User: A histidine sits in a loop of this target, between a serine and a proline, facing a nanobody. The target is phosphoglycerate mutase from Legionellaceae: MTRSIFKMPRIVFIRHAESVWNVSGQVQGSLSHPCITLSEKGVASVQPMLAALPKPQVLITSPLIRCKQTAEAWFGVPFDRIQIPTKVEPAMAEIKAGTYEGLYIKDLKDDPLWRVWMKHPATFPGFPEGEDLHAFSHRILRGAGEICAAYPHPNQTVCVFTHGVVMRVLKCFLANQDISQLWAHKVDNLEQIPLSEEQILKFQHFHQPKEVDIGLR

The starting nanobody is: QVQLQESGGGLEQPGGSLRLSCATSGVILSRYDPGWYRQAPGKQRELVATFIRRRKIQYADFVEGRFTISRDNAKNTVYLQMNGLRPEDTAVYYCHAFKYDDRTGEYTQYWGQGTQVTVSS

Predicted complex (target, then binder):
């Protein structure tokens, strides 16, 4: 007699809940500060929006406070009281937007660099004191590959709390698209990217160590 | 031991001014994001003004250009110049210092004991 077992996604990436800077329309980037907290609506939305997702066996978060706060709202306890294995993963941090962090998006509509960012991301040169988008994309894909390789067992469920541009990079990769398609992908607060086993393998292939060219060194 | 000591609070008339000071010791203030928060009776503590990444400044919307945060790293002191005071500004004002490590995601924060600001109605 054969028993059917419902398989839940093993690895899920989740964008943090709404922050007060999502509400005010300020560029967050890599900033992490207690004043950049989840909004009241953001906190209240976590439980119902993630209701269908079972608690994972492993929790991974970006180092940024708003991702930790999303985990706290989901588990109903302070981050240091979460009873499952947790890991802070620097590779999953949002793109560093440098000197543009804190600026109001409404004030950037005519800004030449912001227009390149929004309209021509593949040629975007980076914000001053910010992160190069191609280097960022590599950081994200290597980090996702490492996560996928570290949790190979089918019974090891993992949730990763991360950010909007991070998840756009993941969506581009999963769709076999380059970074020119970054803004074609919508990522709402608390949006989920559940990975199939094929997609887990796809990320693991990106993680593969590069063969070193034979040279004198 | 880290200490944040507020001073400069008191009673003022509507439209008046106060200058709050927070002397810090046990830290190198230039490596921190100092800020001011307030708490009125029966309300949650709320942001007034803070440095972020040591150079950017965030003000709460209710400030409406009336308050100015500043710092003197040589004196290890952060200030809040409060102009155009209103009765609704009545609260305990807390000094705050925050430091975040981008590599580890760890952070440290310290709070002062608070100073009372009262604006008569």
């Amino acid at each position: 007699m054969t028993r059917s077992i419902f398989k839940m996604p093993r690895i899920v990436f989740i964008r943090h809940a709404e922050s007060v800077w999502n509400v005010s329309g300020q560029v967050q980037g890599s900033l992490s500060h207690p004043c950049i907290t989840l909004s009241e609506k953001g906190v209240a939305s976590v439980q119902p929006m993630l209701a269908a997702l079972p608690k994972p066996q492993v929790l991974i978060t970006s180092p940024l406070i708003r991702c930790k706060q999303t985990a706290e709202a989901w588990f109903g306890v302070p981050f240091d009281r979460i009873q499952i294995p947790t890991k802070v993963e620097p590779a999953m941090a949002e793109i560093k937007a440098g000197t543009y962090e804190g600026l109001y998006i409404k004030d950037l509509k005519d800004d030449p660099l912001w227009r390149v960012w929004m309209k021509h991301p593949a040629t975007f040169p980076g914000f001053p004191e910010g992160e190069d988008l191609h280097a960022f994309s590599h950081r994200i894909l290597r980090g996702a590959g490492e996560i996928c390789a570290a949790y190979p067992h089918p019974n090891q469920t993992v949730c990763v709390f991360t950010h909007g541009v991070v998840m756009r990079v993941l969506k581009c990769f999963l769709a076999n698209q380059d970074i020119s398609q970054l803004w074609a992908h919508k990522v709402d607060n608390l949006e989920q990217i559940p990975l199939s086993e094929e997609q887990i393998l796809k990320f693991q292939h990106f993680h593969q160590p590069k063969e070193v060219d034979i040279g004198l060194r | 031991q880290v200490q944040l000591q507020e001073s400069g609070g008191g009673l003022e008339q509507p439209g008046g001014s106060l200058r709050l000071s927070c002397a810090t010791s046990g830290v190198i203030l230039s490596r921190y994001d100092p800020g001011w928060y307030r708490q009125a009776p029966g309300k949650q503590r709320e942001l007034v003004a803070t440095f972020i990444r040591r150079r950017k400044i965030q003000y709460a919307d209710f400030v409406e250009g009336r308050f100015t945060i500043s710092r003197d790293n040589a004196k290890n002191t952060v200030y809040l110049q409060m102009n155009g005071l209103r009765p609704e500004d009545t609260a305990v004002y807390y000094c705050h210092a925050f430091k975040y490590d981008d590599r580890t995601g760890e952070y440290t924060q310290y709070w002062g004991q608070g100073t009372q600001v009262t604006v008569s109605s």

How does it meet that histidine?

Advisor: Its CDR2 and CDR3 both reach this residue, the target's His33, with numbering sequential along each chain. All structures and effects here are computed, not measured, with each effect coming from a comparison of predicted interface scores.

User: The first trial puts glutamate in place of the binder's Phe98, a CDR3 residue lying against the target's Ser32, His33, Pro34 and Ile65. What happens?

Advisor: It is predicted to be severely damaging, and no reliable pose emerges. Burying a charge against this largely nonpolar patch is probably too costly.

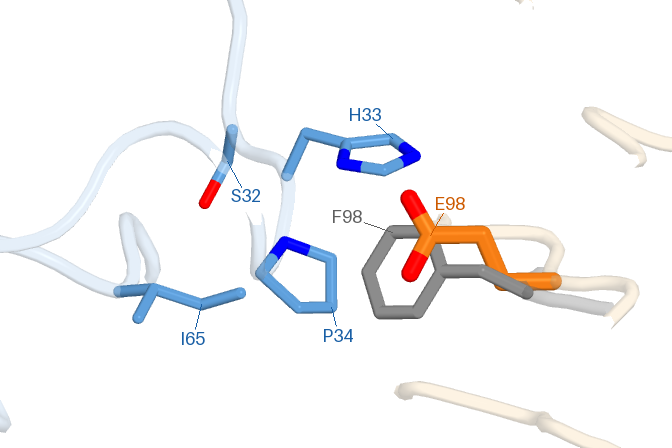
Glutamate in place of Phe98 beside Ser32, His33, Pro34 and Ile65, with the old side chain gray, the new one orange and target residues blue. Only one of the repeated predictions is pictured each time, with dashes for its possible hydrogen bonds; the text goes by what most predictions agree on, which may be fewer bonds.

User: And valine in place of that same Phe98?

Advisor: This scores above the start and becomes the working design. Valine keeps contact with the target's His33 and Pro34, while the binder's Tyr100 gains a hydrogen bond to Ser32 and reaches Ile65. A smaller nonpolar side chain may let its neighbors settle closer.

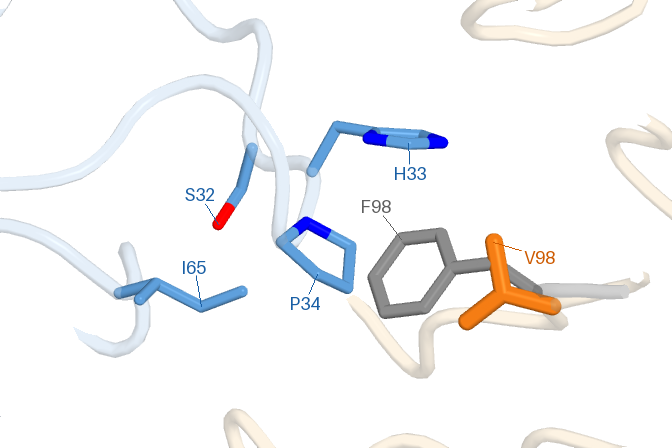
Valine in place of Phe98, with the target's Ser32, His33, Pro34 and Ile65.

User: Now CDR3 takes arginine in place of Val98, phenylalanine in place of Tyr100 and serine in place of Thr104. Besides the contacts just described, Tyr100 hydrogen-bonds to the target's backbone at Pro63 and Leu64, and Thr104's backbone bonds to Lys68.

Advisor: The variant scores far below the working design and cannot be placed with confidence. A charge at 98 is again a suspect, but the three mutations cannot be separated.

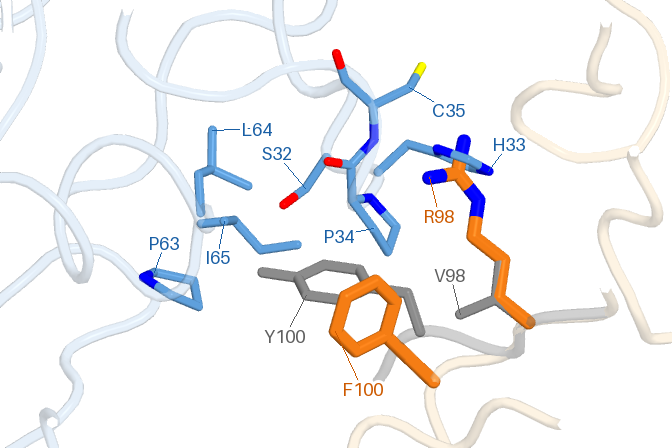
Phenylalanine in place of Tyr100 and arginine in place of Val98, laid onto the earlier pose near the target's Ser32 to Cys35 and Pro63 to Ile65.

User: What about asparagine in place of the binder's Asp33, in CDR1, which only grazes the target's His33?

Advisor: That is predicted to be damaging. Asparagine makes no lasting contact with the target, and so small a change in contacts does not explain the drop.

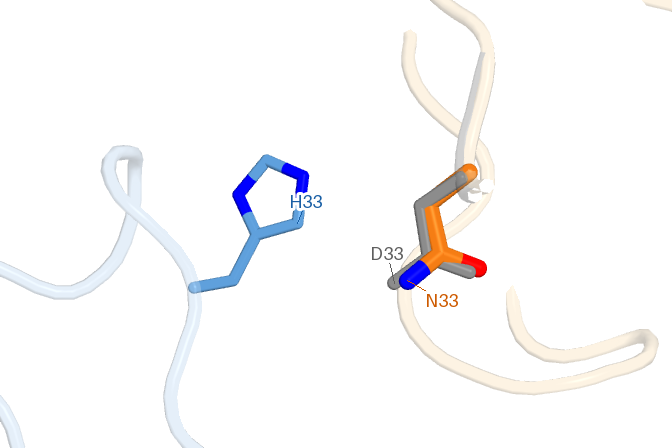
Asparagine in place of the binder's Asp33, near the target's His33.

User: And serine in place of that Asp33?

Advisor: Serine is predicted to be tolerated, scoring about level, so aspartate stays. It brushes the target's His33 much as before, suggesting that the negative charge is dispensable.

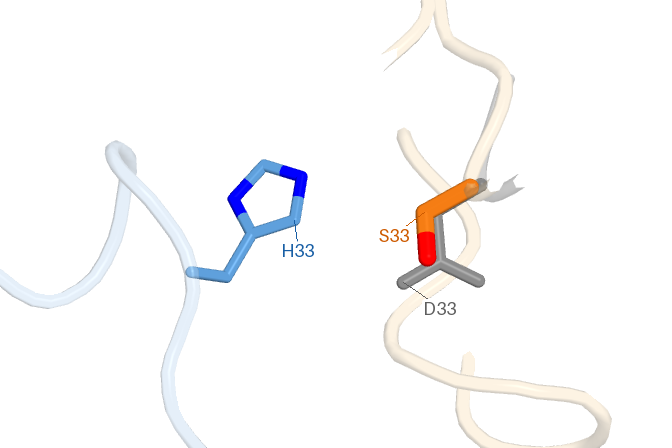
Serine in place of the binder's Asp33, near the target's His33.

User: Another trial has tyrosine in place of Arg55, serine in place of Arg103 and threonine in place of Gly105. Arg55, in CDR2, forms a salt bridge with the target's Glu129. In CDR3, Arg103 skims Pro63, Val88 and Pro90, and Gly105's backbone bonds to Lys68.

Advisor: Together they score below the working design. Tyr55 only brushes the target's Thr99, Ser103 has no steady partner, and Thr105 rests on Leu64. Losing the salt bridge, along with hydrogen bonds elsewhere to the target's Ser30 and Ser32, may outweigh the new packing.

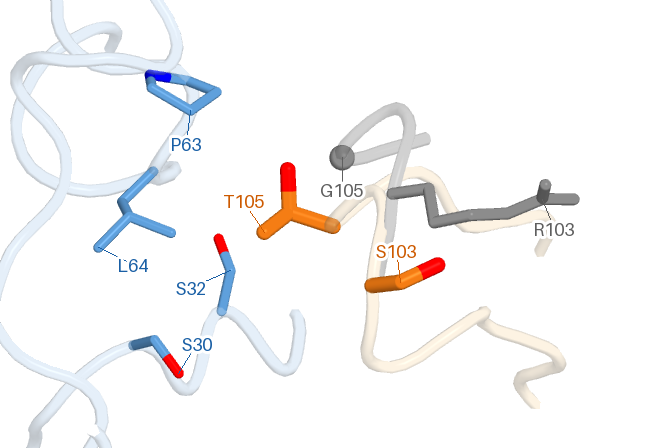
Threonine in place of Gly105 and serine in place of Arg103, with the old binder laid onto the new pose near the target's Ser30, Ser32, Pro63 and Leu64.

User: Ile52, in CDR2, nestles against the target's Trp21, Leu31, His33 and Ile36. How does leucine in place of Ile52 fare?

Advisor: It scores about the same, and the working design is unchanged. Leucine gives up Ile36 but still spans Trp21, Leu31 and His33, which plausibly suits a nonpolar side chain of equal size.

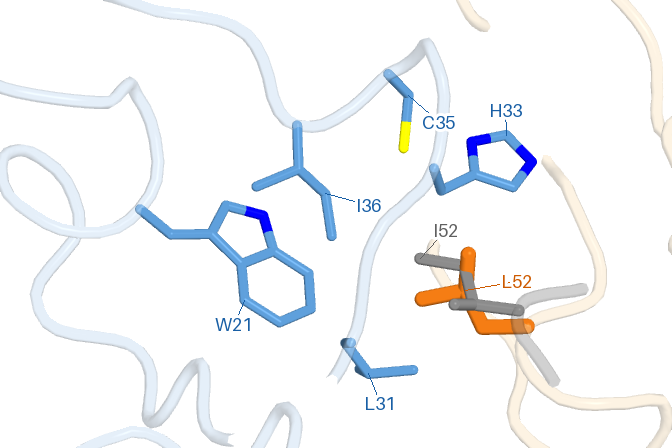
Leucine in place of Ile52, with the target's Trp21, Leu31, His33, Cys35 and Ile36.

User: And valine in place of Ile52?

Advisor: Valine is predicted to be damaging. It retains the target's Leu31 and His33 but loses Trp21 and Ile36. Since leucine also loses Ile36 without penalty, reaching the tryptophan seems to be what matters.

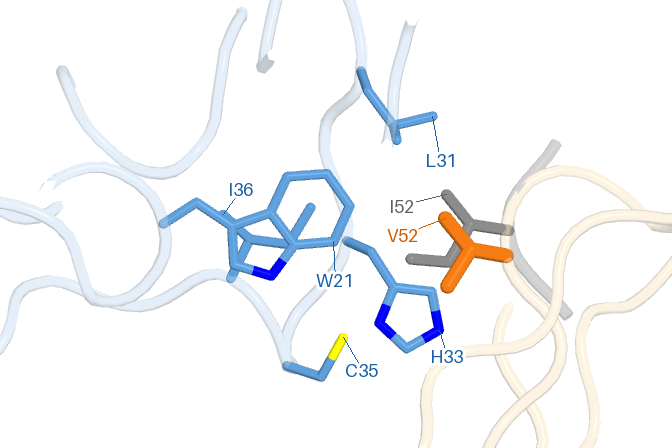
Valine in place of Ile52, with the target's Trp21, Leu31, His33, Cys35 and Ile36.

User: Consider asparagine in place of Arg53 with tyrosine in place of Val98. Arg53, in CDR2, hydrogen-bonds to the target's Ser30 and lies along Leu31, while Val98 covers His33 and Pro34.

Advisor: The pair scores far below the working design. Asn53 keeps Leu31 but loses Ser30. Tyr98 recovers the old phenylalanine's contacts and bonds to the backbone of Ser32, while the binder's Tyr100 loses its Ser32 bond and Ile65 contact. Crowding at 98, lost reach at 53, or both could be responsible.

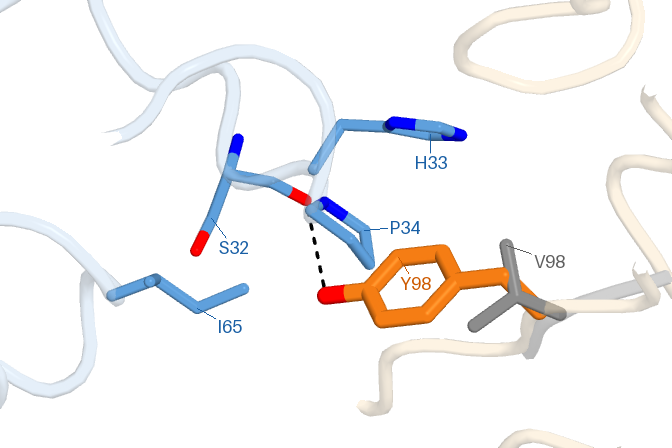
Tyrosine in place of Val98, with the target's Ser32, His33, Pro34 and Ile65.

User: What of tryptophan in place of Gln58? This CDR2 glutamine leans on the target's Trp21 and hydrogen-bonds to Gln26.

Advisor: The prediction is that it is damaging. The new ring still meets Trp21, but the bond to Gln26 disappears, and extra bulk apparently cannot replace that polar pairing.

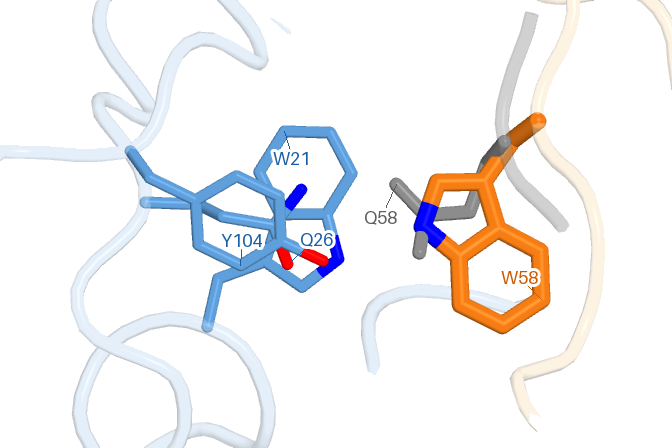
Tryptophan in place of Gln58, with the target's Trp21, Gln26 and Tyr104.

User: Suppose leucine in place of Ile52 comes with glutamine in place of Tyr100. Ile52 sits by the target's Trp21, Leu31, His33 and Ile36, and Tyr100 bridges Ser32 and the stretch from Pro63 to Ile65.

Advisor: This combination is predicted to be advantageous, and both mutations enter the working design. Leu52 holds Trp21, Leu31 and His33. Gln100 leaves the Pro63 stretch and hydrogen-bonds to the target's backbone at Ser30 and Ser32. Leucine alone was neutral, so the gain probably comes from glutamine, whose amide suits an exposed loop backbone.

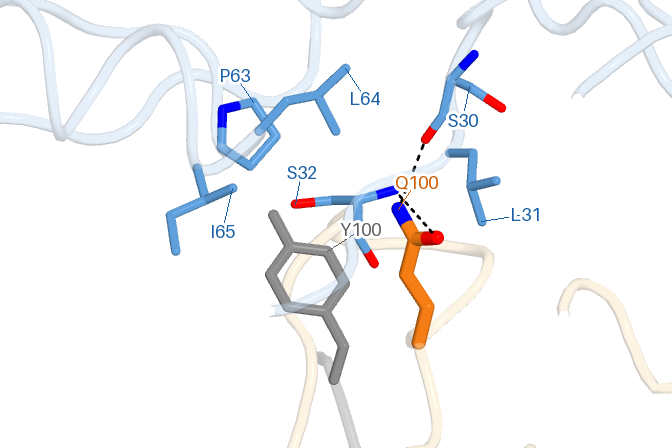
Glutamine in place of Tyr100, with the target's Ser30 to Ser32 and Pro63 to Ile65.

User: Next come isoleucine in place of Lys56, serine in place of Thr104 and leucine in place of Gly105. Lys56, in CDR2, bonds to the backbone of the target's Thr99 and touches Glu101. Thr104 skims Pro63 and Pro90, and Gly105 now only brushes Ser32, Pro63 and Leu64.

Advisor: The result scores above the working design, and all three are carried forward. Leu105 rests on Pro63 and Leu64, whereas Ile56 makes only glancing contact with Glu101 and Gly102, and Ser104 stays peripheral. Covering the nonpolar patch that Tyr100 vacated is a plausible reason, though no variant isolates it.

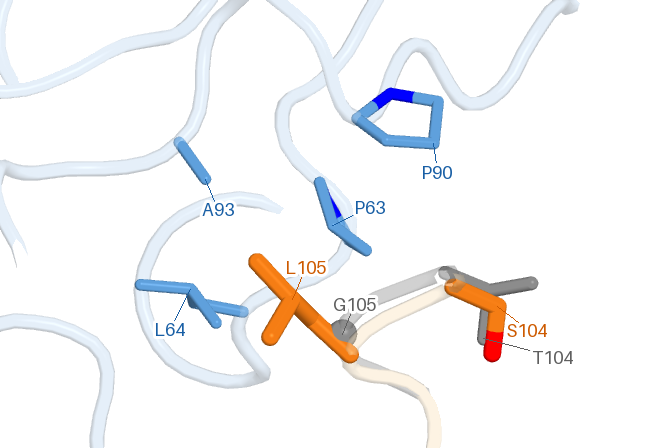
Leucine in place of Gly105 and serine in place of Thr104, with the target's Pro63, Leu64, Pro90 and Ala93.

User: How about serine in place of Leu52 and isoleucine in place of Arg53? Leu52 now contacts the target's Trp21, Leu31, His33 and Cys35, and Arg53 has a salt bridge to Glu101 besides its Ser30 and Leu31 contacts.

Advisor: They are predicted to be severely damaging. Ser52 hardly reaches Trp21, and Ile53 keeps only Leu31. Nonpolar packing and polar anchoring vanish together, so either loss could account for it.

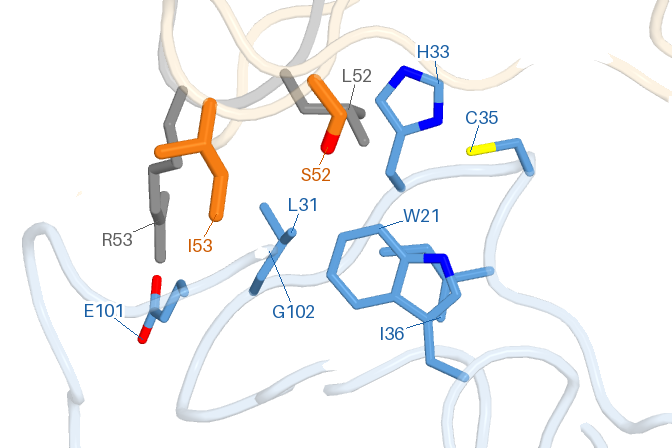
Serine in place of Leu52 and isoleucine in place of Arg53, near the target's Trp21, Leu31, His33 and Glu101.

User: Take tyrosine in place of Thr50, histidine in place of Leu52 and threonine in place of Val98. All three old residues touch the target's His33, and Thr50, in CDR2, hydrogen-bonds to it.

Advisor: This variant scores far below the working design. Tyr50 and Thr98 preserve their predecessors' contacts, but His52 retains only the target's Leu31. Losing Trp21 fits the earlier pattern, although bulk at 50 or polarity at 98 may contribute.

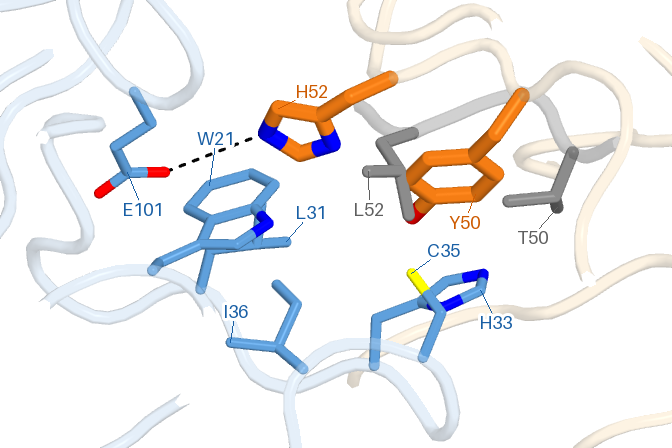
Histidine in place of Leu52 and tyrosine in place of Thr50, near the target's Trp21, Leu31, His33 and Cys35.

User: And valine in place of Gln109, a CDR3 residue just grazing the target's Pro34?

Advisor: It is predicted to be tolerated, with no real change, and is not kept. Valine sits more fully against Pro34, but packing at this edge appears to add little.

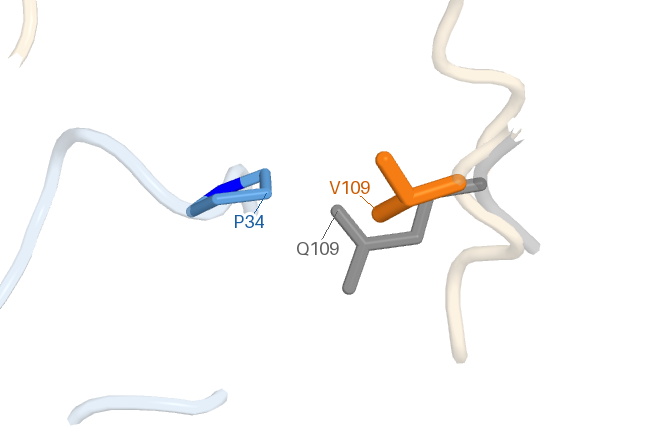
Valine in place of Gln109, beside the target's Pro34.

User: What follows from glutamate in place of Arg53, phenylalanine in place of Leu105 and valine in place of Glu106? Arg53 holds the target's Ser30, Leu31 and Glu101, and Leu105 covers Pro63 and Leu64. Glu106, in CDR3, touches Pro63 and forms a salt bridge with Lys68.

Advisor: The three are predicted to be severely damaging. Glu53 keeps only Leu31, Phe105 trades Leu64 for Val88 and Pro90, and Val106 has no stable contact. The binder's Gln100 also loses its backbone bonds. The broken salt bridges are likely contributors, and Glu53 may repel the target's Glu101.

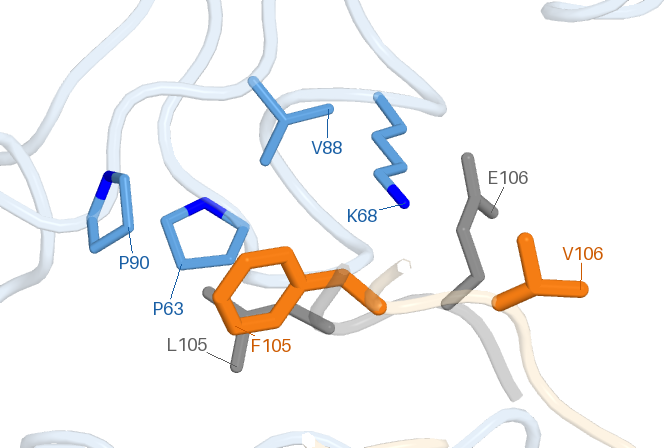
Phenylalanine in place of Leu105 and valine in place of Glu106, with the old binder laid onto the new pose near the target's Pro63, Lys68, Val88 and Pro90.

User: Which design is best overall?

Advisor: The working design carrying Leu52, Ile56, Val98, Gln100, Ser104 and Leu105 scores far above the start, with a confidently predicted interface. Its sequence is: QVQLQESGGGLEQPGGSLRLSCATSGVILSRYDPGWYRQAPGKQRELVATFLRRRIIQYADFVEGRFTISRDNAKNTVYLQMNGLRPEDTAVYYCHAVKQDDRSLEYTQYWGQGTQVTVSS

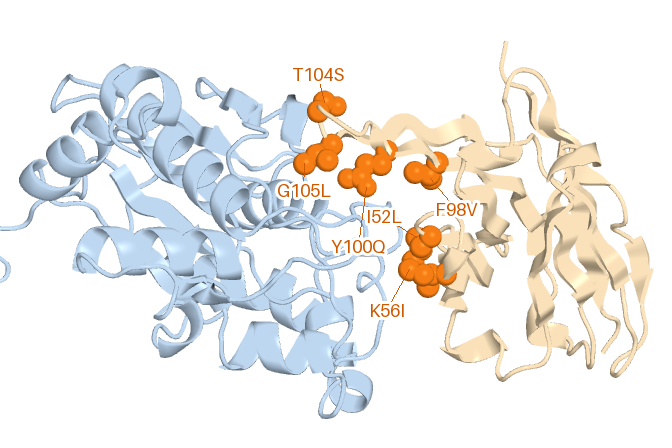
The final complex, with the target pale blue, the binder pale orange and side chains that differ from the start as orange spheres.

User: So what does this target want from a binder?

Advisor: The predictions favor close packing around its loop from Ser30 to Cys35, bordered by polar anchors. Binder position 98 does best small and nonpolar, against His33 and Pro34. Position 52 needs an aliphatic side chain long enough to reach Trp21. Glutamine at 100 suits the loop's backbone, and glutamine at 58 pairs with Gln26. The binder's Thr50 and Tyr107 flank the target's His33, and its framework Leu47 covers Cys35, though none was tested alone.

With less certainty, because they changed only in groups, the predictions favor leucine at 105 over the target's Pro63 and Leu64, arginine at 53 for Ser30 and Glu101, and glutamate at 106 for Lys68. They argue against charge or a large ring at 98, short or polar side chains at 52, and giving up the polar contacts at 53 and 58.